Side-chain swaps in a minibinder against a phosphotransferase EIIB protein

The starting design is an 87-residue helical minibinder that rests mainly its third and fourth helices on the target, the EIIB component of an Actinomycetes phosphotransferase system. Nothing here is measured; every structure and outcome is a prediction.

Target: MSAKAESLIAAIGGRSNIGNVEACITRLRIEVSDPTKVDEEALREAGAFGVVLQGPVVQVVVGPEADALSAAMSKLLA

Starting design: SKYEEMEKKAKKIVKGKKVTNEKDFEKIMEEILKVFFKYSKESSEFIPKVFIGLDAVYEEFAKVFKDKKEFAKKSQELIEKFYEKNN

Here is the predicted structure of the unmutated complex.
């Protein structure tokens, strides 16, 4: 869980690029400062099924673990 | 956006359908999977697109499952099974 959360944070451009992380059923909704730093291939390697960029918001599809991953990421970003 | 297209497709399929048990969910899910697979056969697109659509219609299935985690676990199970069968 923690290692997967760390990999996801790195793939999104690191702590400095992340404003907020929320879970929505099967996906993570992540607000980012610079969308160009989001590494889609790295997100897939970290276990994401897919990624949708929508302006300053990154939707990362992770499946059933979305709530747990969101909580783990929030702890690391605190 | 592609995100909104997936949501619309799933909502259209579910519209007007009665869902009272897990068997109903599985029937509707099979229809969703067939429709989505028609448009994208690559697992890197198919699987996340299905999840996006399912999230948009979760409320229609909410009373069938204990919680959203069980909904997501069963959904993933059906998605992977369908993909393996049809790929």
């Amino acid at each position: 869980m923690s290692a997967k959360a760390e990999s996801l944070i790195a793939a999104i451009g690191g702590r400095s690029n992340i404003g907020n992380v929320e879970a929505c059923i099967t996906r993570l909704r992540i607000e980012v400062s610079d969308p160009t730093k989001v590494d889609e291939e790295a997100l897939r390697e970290a276990g994401a099924f897919g990624v949708v960029l929508q302006g300053p918001v990154v939707q990362v599809v992770v499946g059933p673990e979305a709530d747990a991953l969101s909580a783990a990421m929030s702890k690391l970003l605190a | 956006s592609k995100y909104e297209e997936m949501e619309k497709k799933a909502k259209k399929i579910v519209k007007g359908k009665k869902v009272t048990n897990e068997k109903d969910f599985e029937k509707i899910m099979e229809e969703i999977l067939k429709v989505f697979f028609k448009y994208s056969k690559e697992s890197s697109e198919f699987i996340p697109k299905v999840f996006i659509g399912l999230d948009a219609v979760y409320e229609e299935f909410a009373k069938v499952f204990k919680d959203k985690k069980e909904f997501a676990k069963k959904s993933q199970e059906l998605i992977e099974k369908f993909y393996e069968k049809n790929n």

The binder's third helix covers the target's Phe49 and Val61 and reaches its Ile25, Thr26 and Arg27. The fourth lies against the target's Ile25, Phe49 and Pro64, and the first contributes Tyr3. Swaps always refer to the binder, and each mutant is built on and compared with the best design so far.

In Y3F/E4A/A72Q, Tyr3 starts out hydrogen-bonded to the target's Arg27, Ala72 touches its Pro64, and Glu4 has no steady partner. Is this a predicted downgrade? Yes, a large one. Phe3 lacks the hydroxyl for that bond and settles by the target's Val52 and Gln54, while Gln72 reaches its Thr26 and Gly63. The binder shifts, and either swap could be responsible.

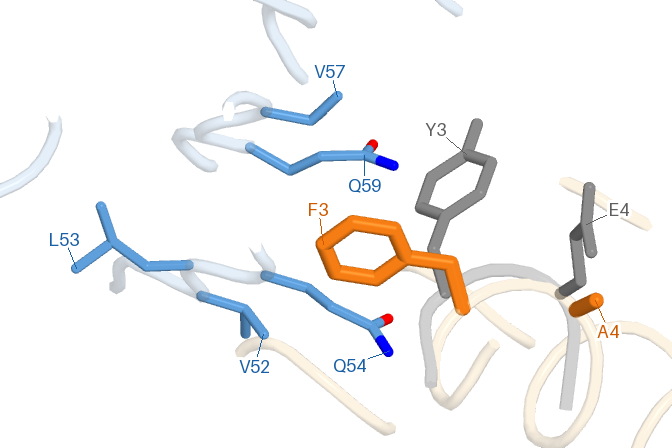
Y3F/E4A near the target's Val52, Gln54 and Gln59, with old side chains gray, new ones orange and target residues blue. Throughout, dashed lines are the polar contacts of just the one model drawn; the description keeps to bonds found in a majority of the models.

D55I replaces an aspartate that hydrogen-bonds to the side chain and backbone of the target's Thr26 and forms a salt bridge with its Arg27. Which way does predicted affinity move? Sharply downward. No reliable binding arrangement emerges, probably because isoleucine can make none of those polar bonds.

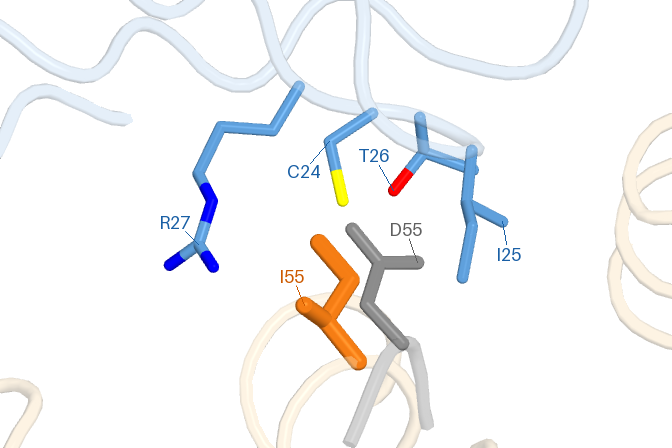
D55I beside the target's Ile25, Thr26 and Arg27.

Of the positions in E42D/P48A/K81E, only Pro48 steadily touches the target, at Phe49, Gly50 and Val61. Is this mutant predicted to bind less or more avidly? More avidly, so all three swaps are kept. Ala48 still meets the target's Phe49 and Val61, and the binder's Phe51 gains the target's Gly63. Alanine may suit the helix better than proline, though its share is not isolated.

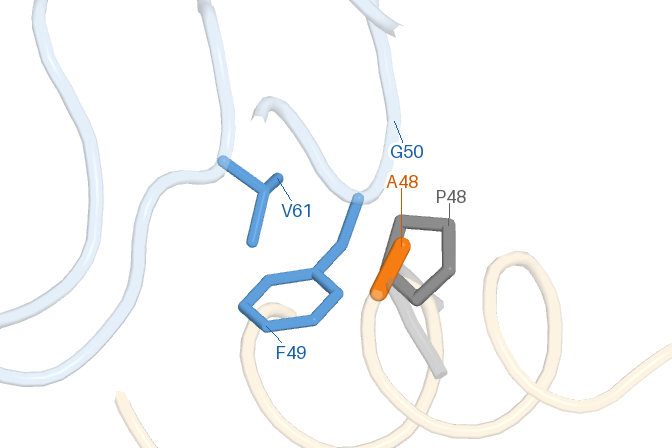
P48A with the target's Phe49, Gly50 and Val61.

S44G removes a side chain that only grazes the target's Phe49. Is the predicted binding stronger, weaker or unchanged? Weaker. Gly44 grazes the same residue, so contacts explain little; glycine's flexibility may loosen the helix.

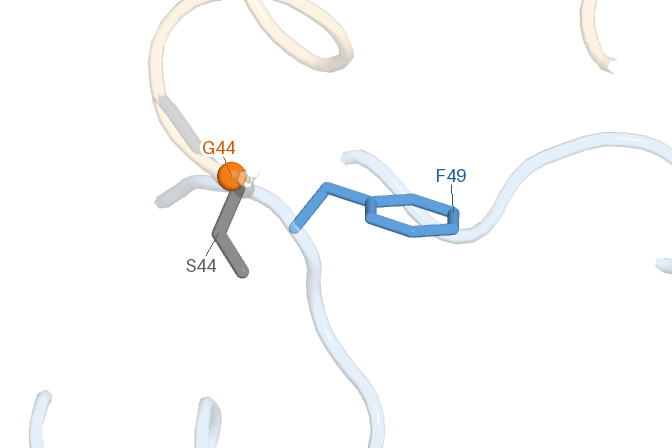
S44G near the target's Phe49.

S44A/F51V/K69A/Q76L alters Ser44 and Gln76, both by the target's Phe49; Phe51, which spans its Thr26, Phe49, Val61 and Gly63; and Lys69, salt-bridged to its Glu65. Is this a predicted improvement? No, a regression. Val51 no longer reaches the target's Phe49 or Gly63, Ala69 cannot form the bridge, and the binder's Ala48 and Ile52 leave the target's Val61. Thinner hydrophobic packing is one plausible cause.

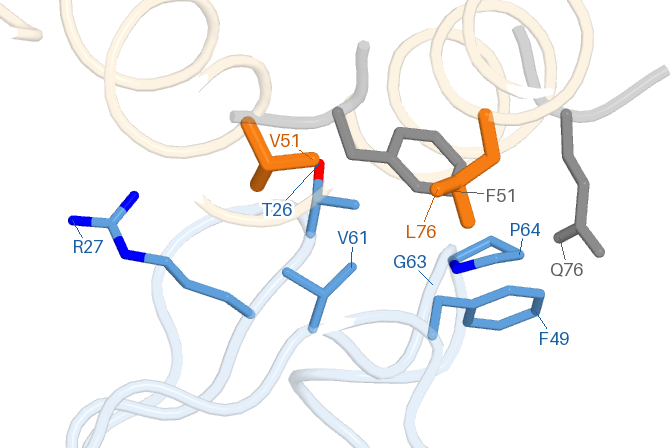
F51V/Q76L among the target's Thr26, Phe49, Val61 and Pro64.

A48L/D55K/Q76K changes Ala48 and Gln76, which flank the target's Phe49, and Asp55, bonded to its Thr26 and Arg27. Does the modelled binder stick better? No, far worse. It finds no convincing placement. Lys55 would put a positive charge beside the target's arginine, a likely contributor.

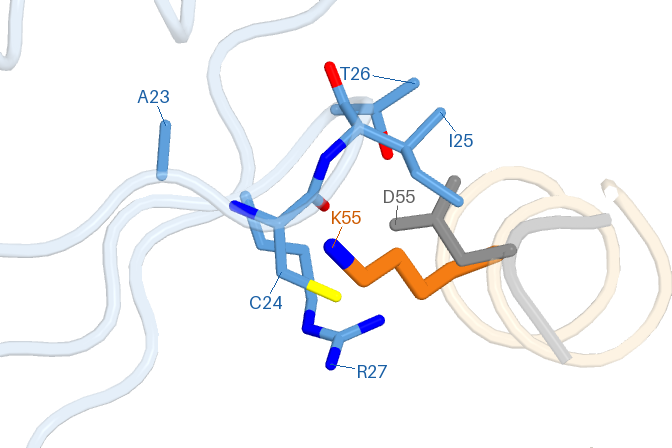
D55K, overlaid near the target's Ile25, Thr26 and Arg27.

Q76L alone replaces the glutamine lying against the target's Phe49. Should we expect a downgrade? No, a predicted upgrade, and it is carried forward. Leu76 touches both Phe49 and Pro64 of the target, whose nonpolar rings probably favor leucine over an amide. The earlier loss in a mutant containing Q76L therefore likely came from its companions.

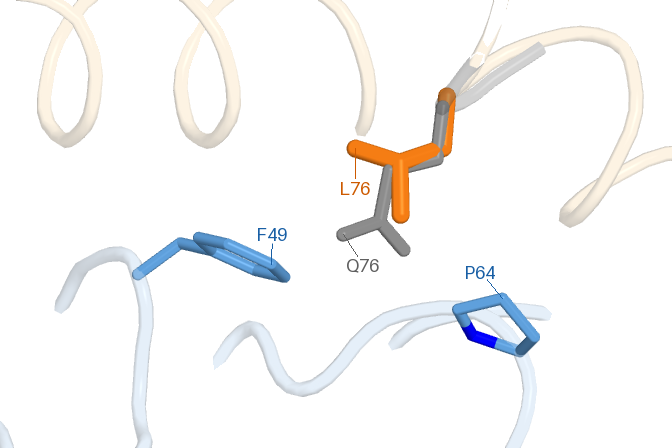
Q76L with the target's Phe49 and Pro64.

A48F/I52W/D55V/L76Y enlarges Ala48, Ile52 and Leu76, which cover the target's Phe49, Val61 and Pro64, and removes Asp55 from its Thr26 and Arg27. Where does computed affinity go? Downward. Phe48 and Trp52 reach more of the target's sheet, but Val55 makes no polar bonds and the binder's Tyr3 loses the target's Arg27. Added bulk apparently fails to compensate.

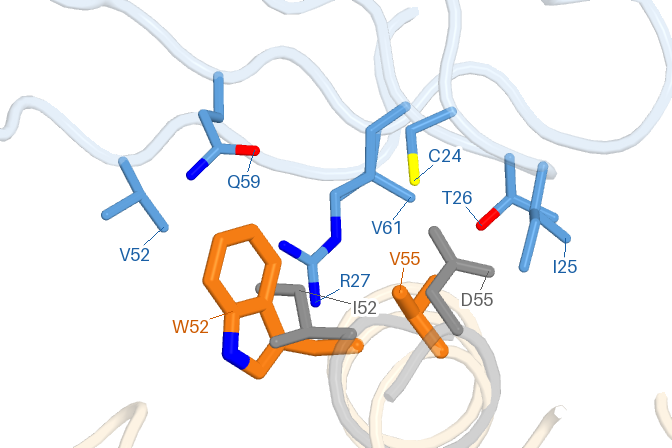
D55V/I52W by the target's Thr26, Arg27, Val52 and Val61.

In K8N/S43K/A72G/K73E, Ala72 and Lys73 both touch the target's Pro64, while Lys8 and Ser43 have no steady partner. Is modelled binding less or more avid? More avid, and all four swaps stay. Gly72 only brushes the target, Glu73 sits near the like charge of its Glu65, and the binder's Leu76 loses the target's Pro64. These contacts do not explain the gain.

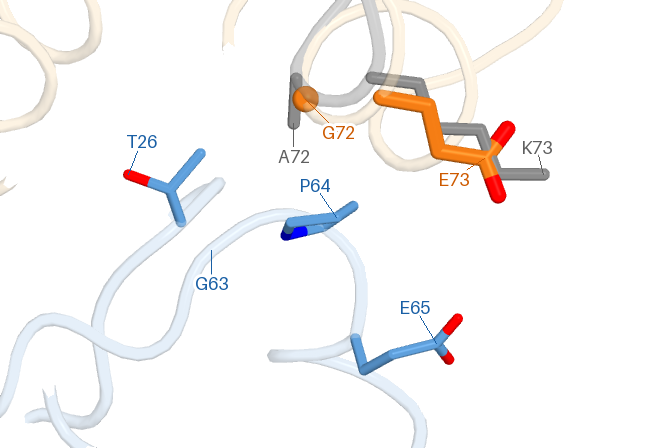
A72G/K73E near the target's Thr26, Pro64 and Glu65.

Y83W changes a tyrosine with no steady target contact. Does the prediction say stronger, weaker or no change? Essentially no change, so Tyr83 remains. Trp83 also stays clear of the target. A hydrogen bond from the binder's Ser44 to the target's Arg44 disappears at no evident cost.

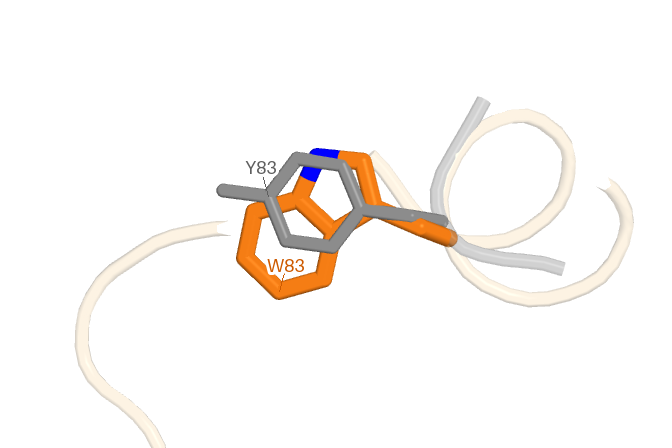
Y83W, with no target residue close enough to show.

A48I/D55P/K69R replaces Ala48 on the target's Phe49 and Val61, Asp55 at its Thr26 and Arg27, and Lys69 at its Glu65. Does predicted binding improve? No, it declines. Arg69 preserves its salt bridge, but Ile48 loses the target's Val61 and Pro55 lacks aspartate's bonds. Other binder residues, including Glu7, pick up the target's Thr26 and Arg27, seemingly an inadequate substitute.

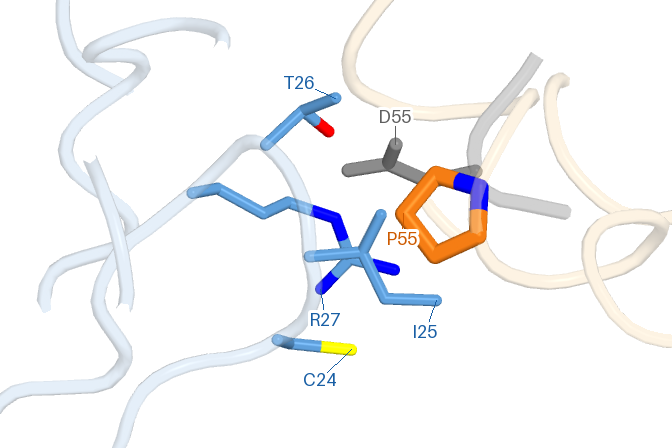
D55P beside the target's Cys24, Ile25, Thr26 and Arg27.

F51W enlarges the ring nestled among the target's Thr26, Phe49, Val61 and Gly63. Would the binder be expected to hold on better? No, much worse. The complex has no dependable arrangement, suggesting that this space fits phenylalanine but not a double ring.

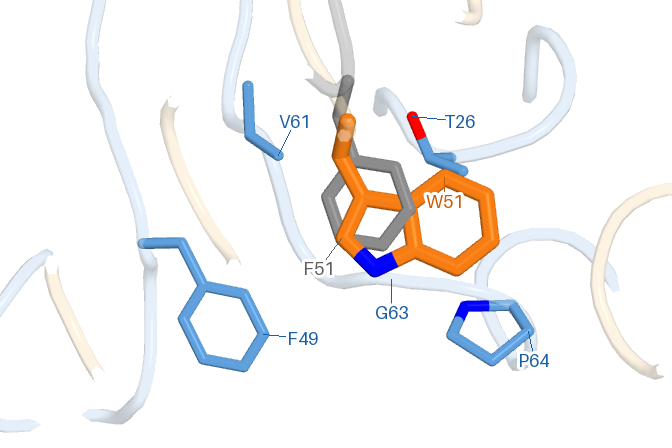
F51W among the target's Thr26, Phe49, Val61 and Gly63.

Y3Q/S44V/I47W/F51Y changes Tyr3, bonded to the target's Arg27; Ser44, bonded to its Arg44 and Phe49 backbone; and Ile47 and Phe51, both against its Phe49. Is this a step down in the prediction? Yes, a steep one. No trustworthy complex forms. Lost hydrogen bonds and crowding around the target's Phe49 are both plausible causes.

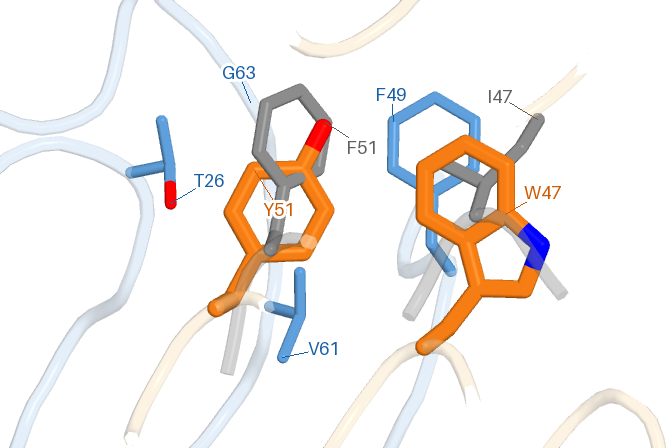
F51Y/I47W near the target's Thr26, Phe49 and Val61.

E73W replaces the glutamate on the target's Pro64, close to its Glu65. Which direction does modelled affinity take? Far downward. Trp73 reaches the target's Phe49, but the binder shifts and its Tyr3 loses the target's Arg27. The large ring probably costs more in overall fit than removing a repulsion saves.

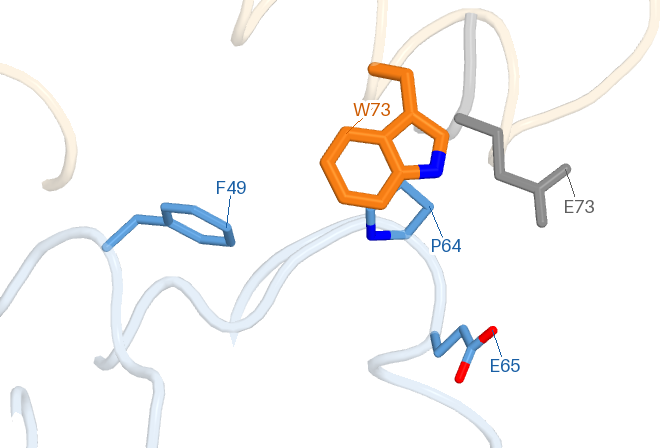
E73W with the target's Phe49, Pro64 and Glu65.

I47L/A48K/D55P/E73Y alters Ile47 and Ala48 on the target's Phe49, Asp55 at its Thr26 and Arg27, and Glu73 on its Pro64. Is predicted binding less or more avid? Much less avid. The binder has no credible placement. Losing aspartate's bonds and putting lysine against a nonpolar patch could each contribute.

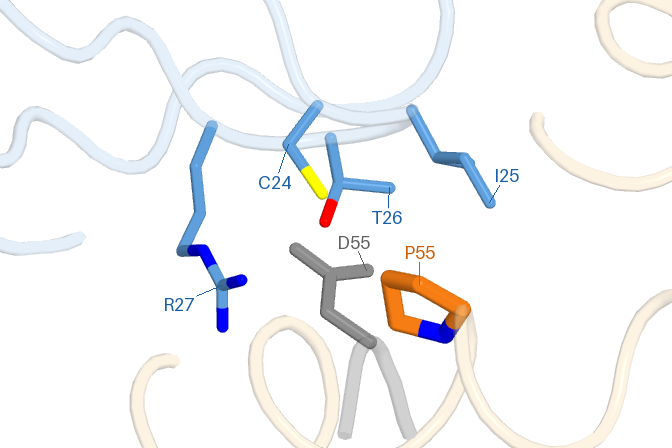
D55P near the target's Ile25, Thr26 and Arg27.

K69F/F71I/E73R changes Lys69 and Glu73, by the target's Pro64 and Glu65, and Phe71, on its Ile25. Is the computed result stronger, weaker or unchanged? Far weaker. The binder docks differently, with Phe69 by the target's Glu40 and Val51, Arg73 near the like charge of its Arg44, and Ile71 without a steady partner. The fourth helix seems to have lost the contacts that position it.

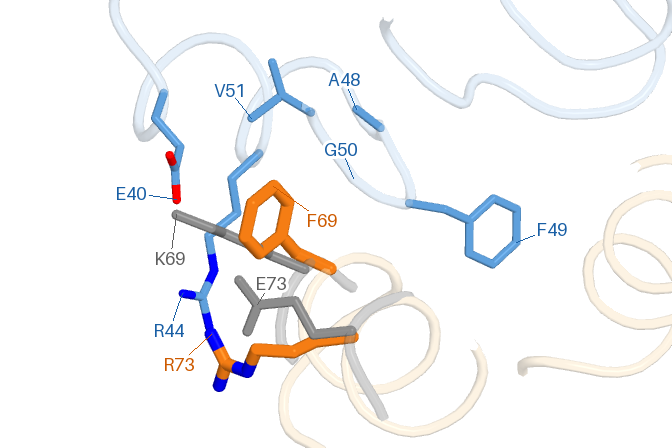
K69F/E73R, overlaid near the target's Glu40, Arg44 and Val51.

S44L/A48M/A56V/K68E replaces Ser44, hydrogen-bonded to the target's Arg44 and Phe49; Ala48, on its Phe49 and Val61; Lys68, on its Ile25; and Ala56, which has no steady partner. Is an improvement predicted? No, a setback. Leu44 and Met48 both touch the target's Phe49, but serine's bonds are gone and Glu68 approaches the target's Asp67. Repulsion and crowding may both matter.

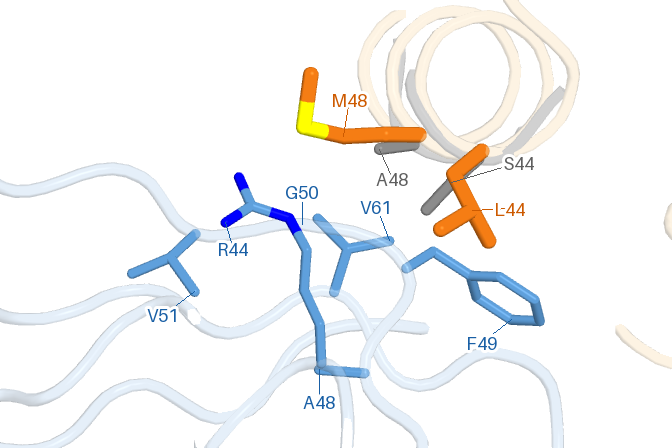
A48M/S44L by the target's Arg44, Phe49 and Val61.

K69E/G72D/E73L changes three residues around the target's Pro64: Lys69, bridged to its Glu65; Gly72, in glancing contact; and Glu73. Does it stick better in the model? No, far worse. No reliable complex appears, perhaps because the new acids reverse a favorable charge pairing and crowd the target's loop.

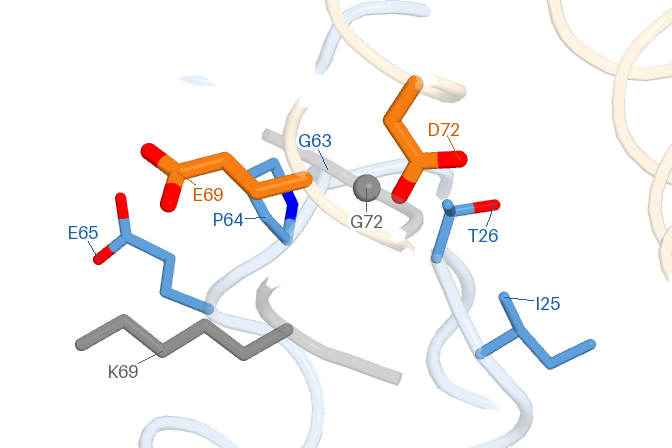
G72D/K69E near the target's Thr26, Pro64 and Glu65.

The best design overall carries E42D/P48A/K81E, Q76L and K8N/S43K/A72G/K73E. It is predicted to bind far better than the start, with a confidently modelled interface.

Final design: SKYEEMENKAKKIVKGKKVTNEKDFEKIMEEILKVFFKYSKDKSEFIAKVFIGLDAVYEEFAKVFKDKKEFGEKSLELIEEFYEKNN

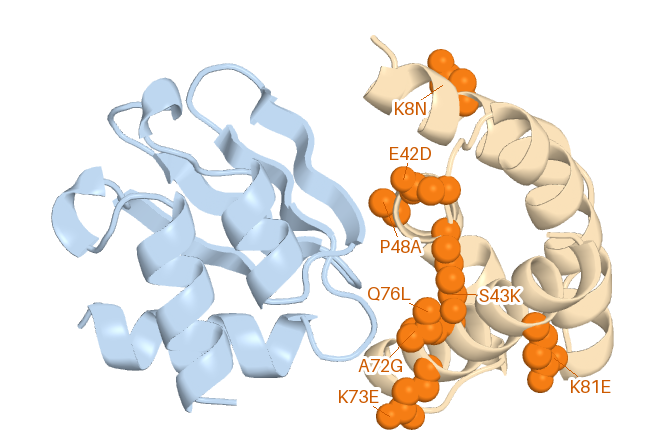
The final complex, with the target pale blue, the binder pale orange and side chains that differ from the start as orange spheres.

The predictions favor a binder that combines a polar anchor with closely fitted nonpolar packing. The anchor is Asp55, bonded to the target's Thr26 and Arg27 and supported by Tyr3; every mutant lacking that aspartate fares worse. The target's Phe49 and Val61 patch favors Phe51 and leucine at 76, alongside the binder's Ile47, Ile52 and a small Ala48. Its Ile25 is covered by the binder's Tyr58, Lys68 and Phe71. Positive charge at binder position 69 complements the target's Glu65, and serine does better than glycine at binder position 44.

The predictions disfavor tryptophan at binder positions 51 and 73. With less certainty, since these swaps come only in groups, they also argue against large side chains at 48 and 72 and acids at 68 and 69, facing the target's Asp67 and Glu65.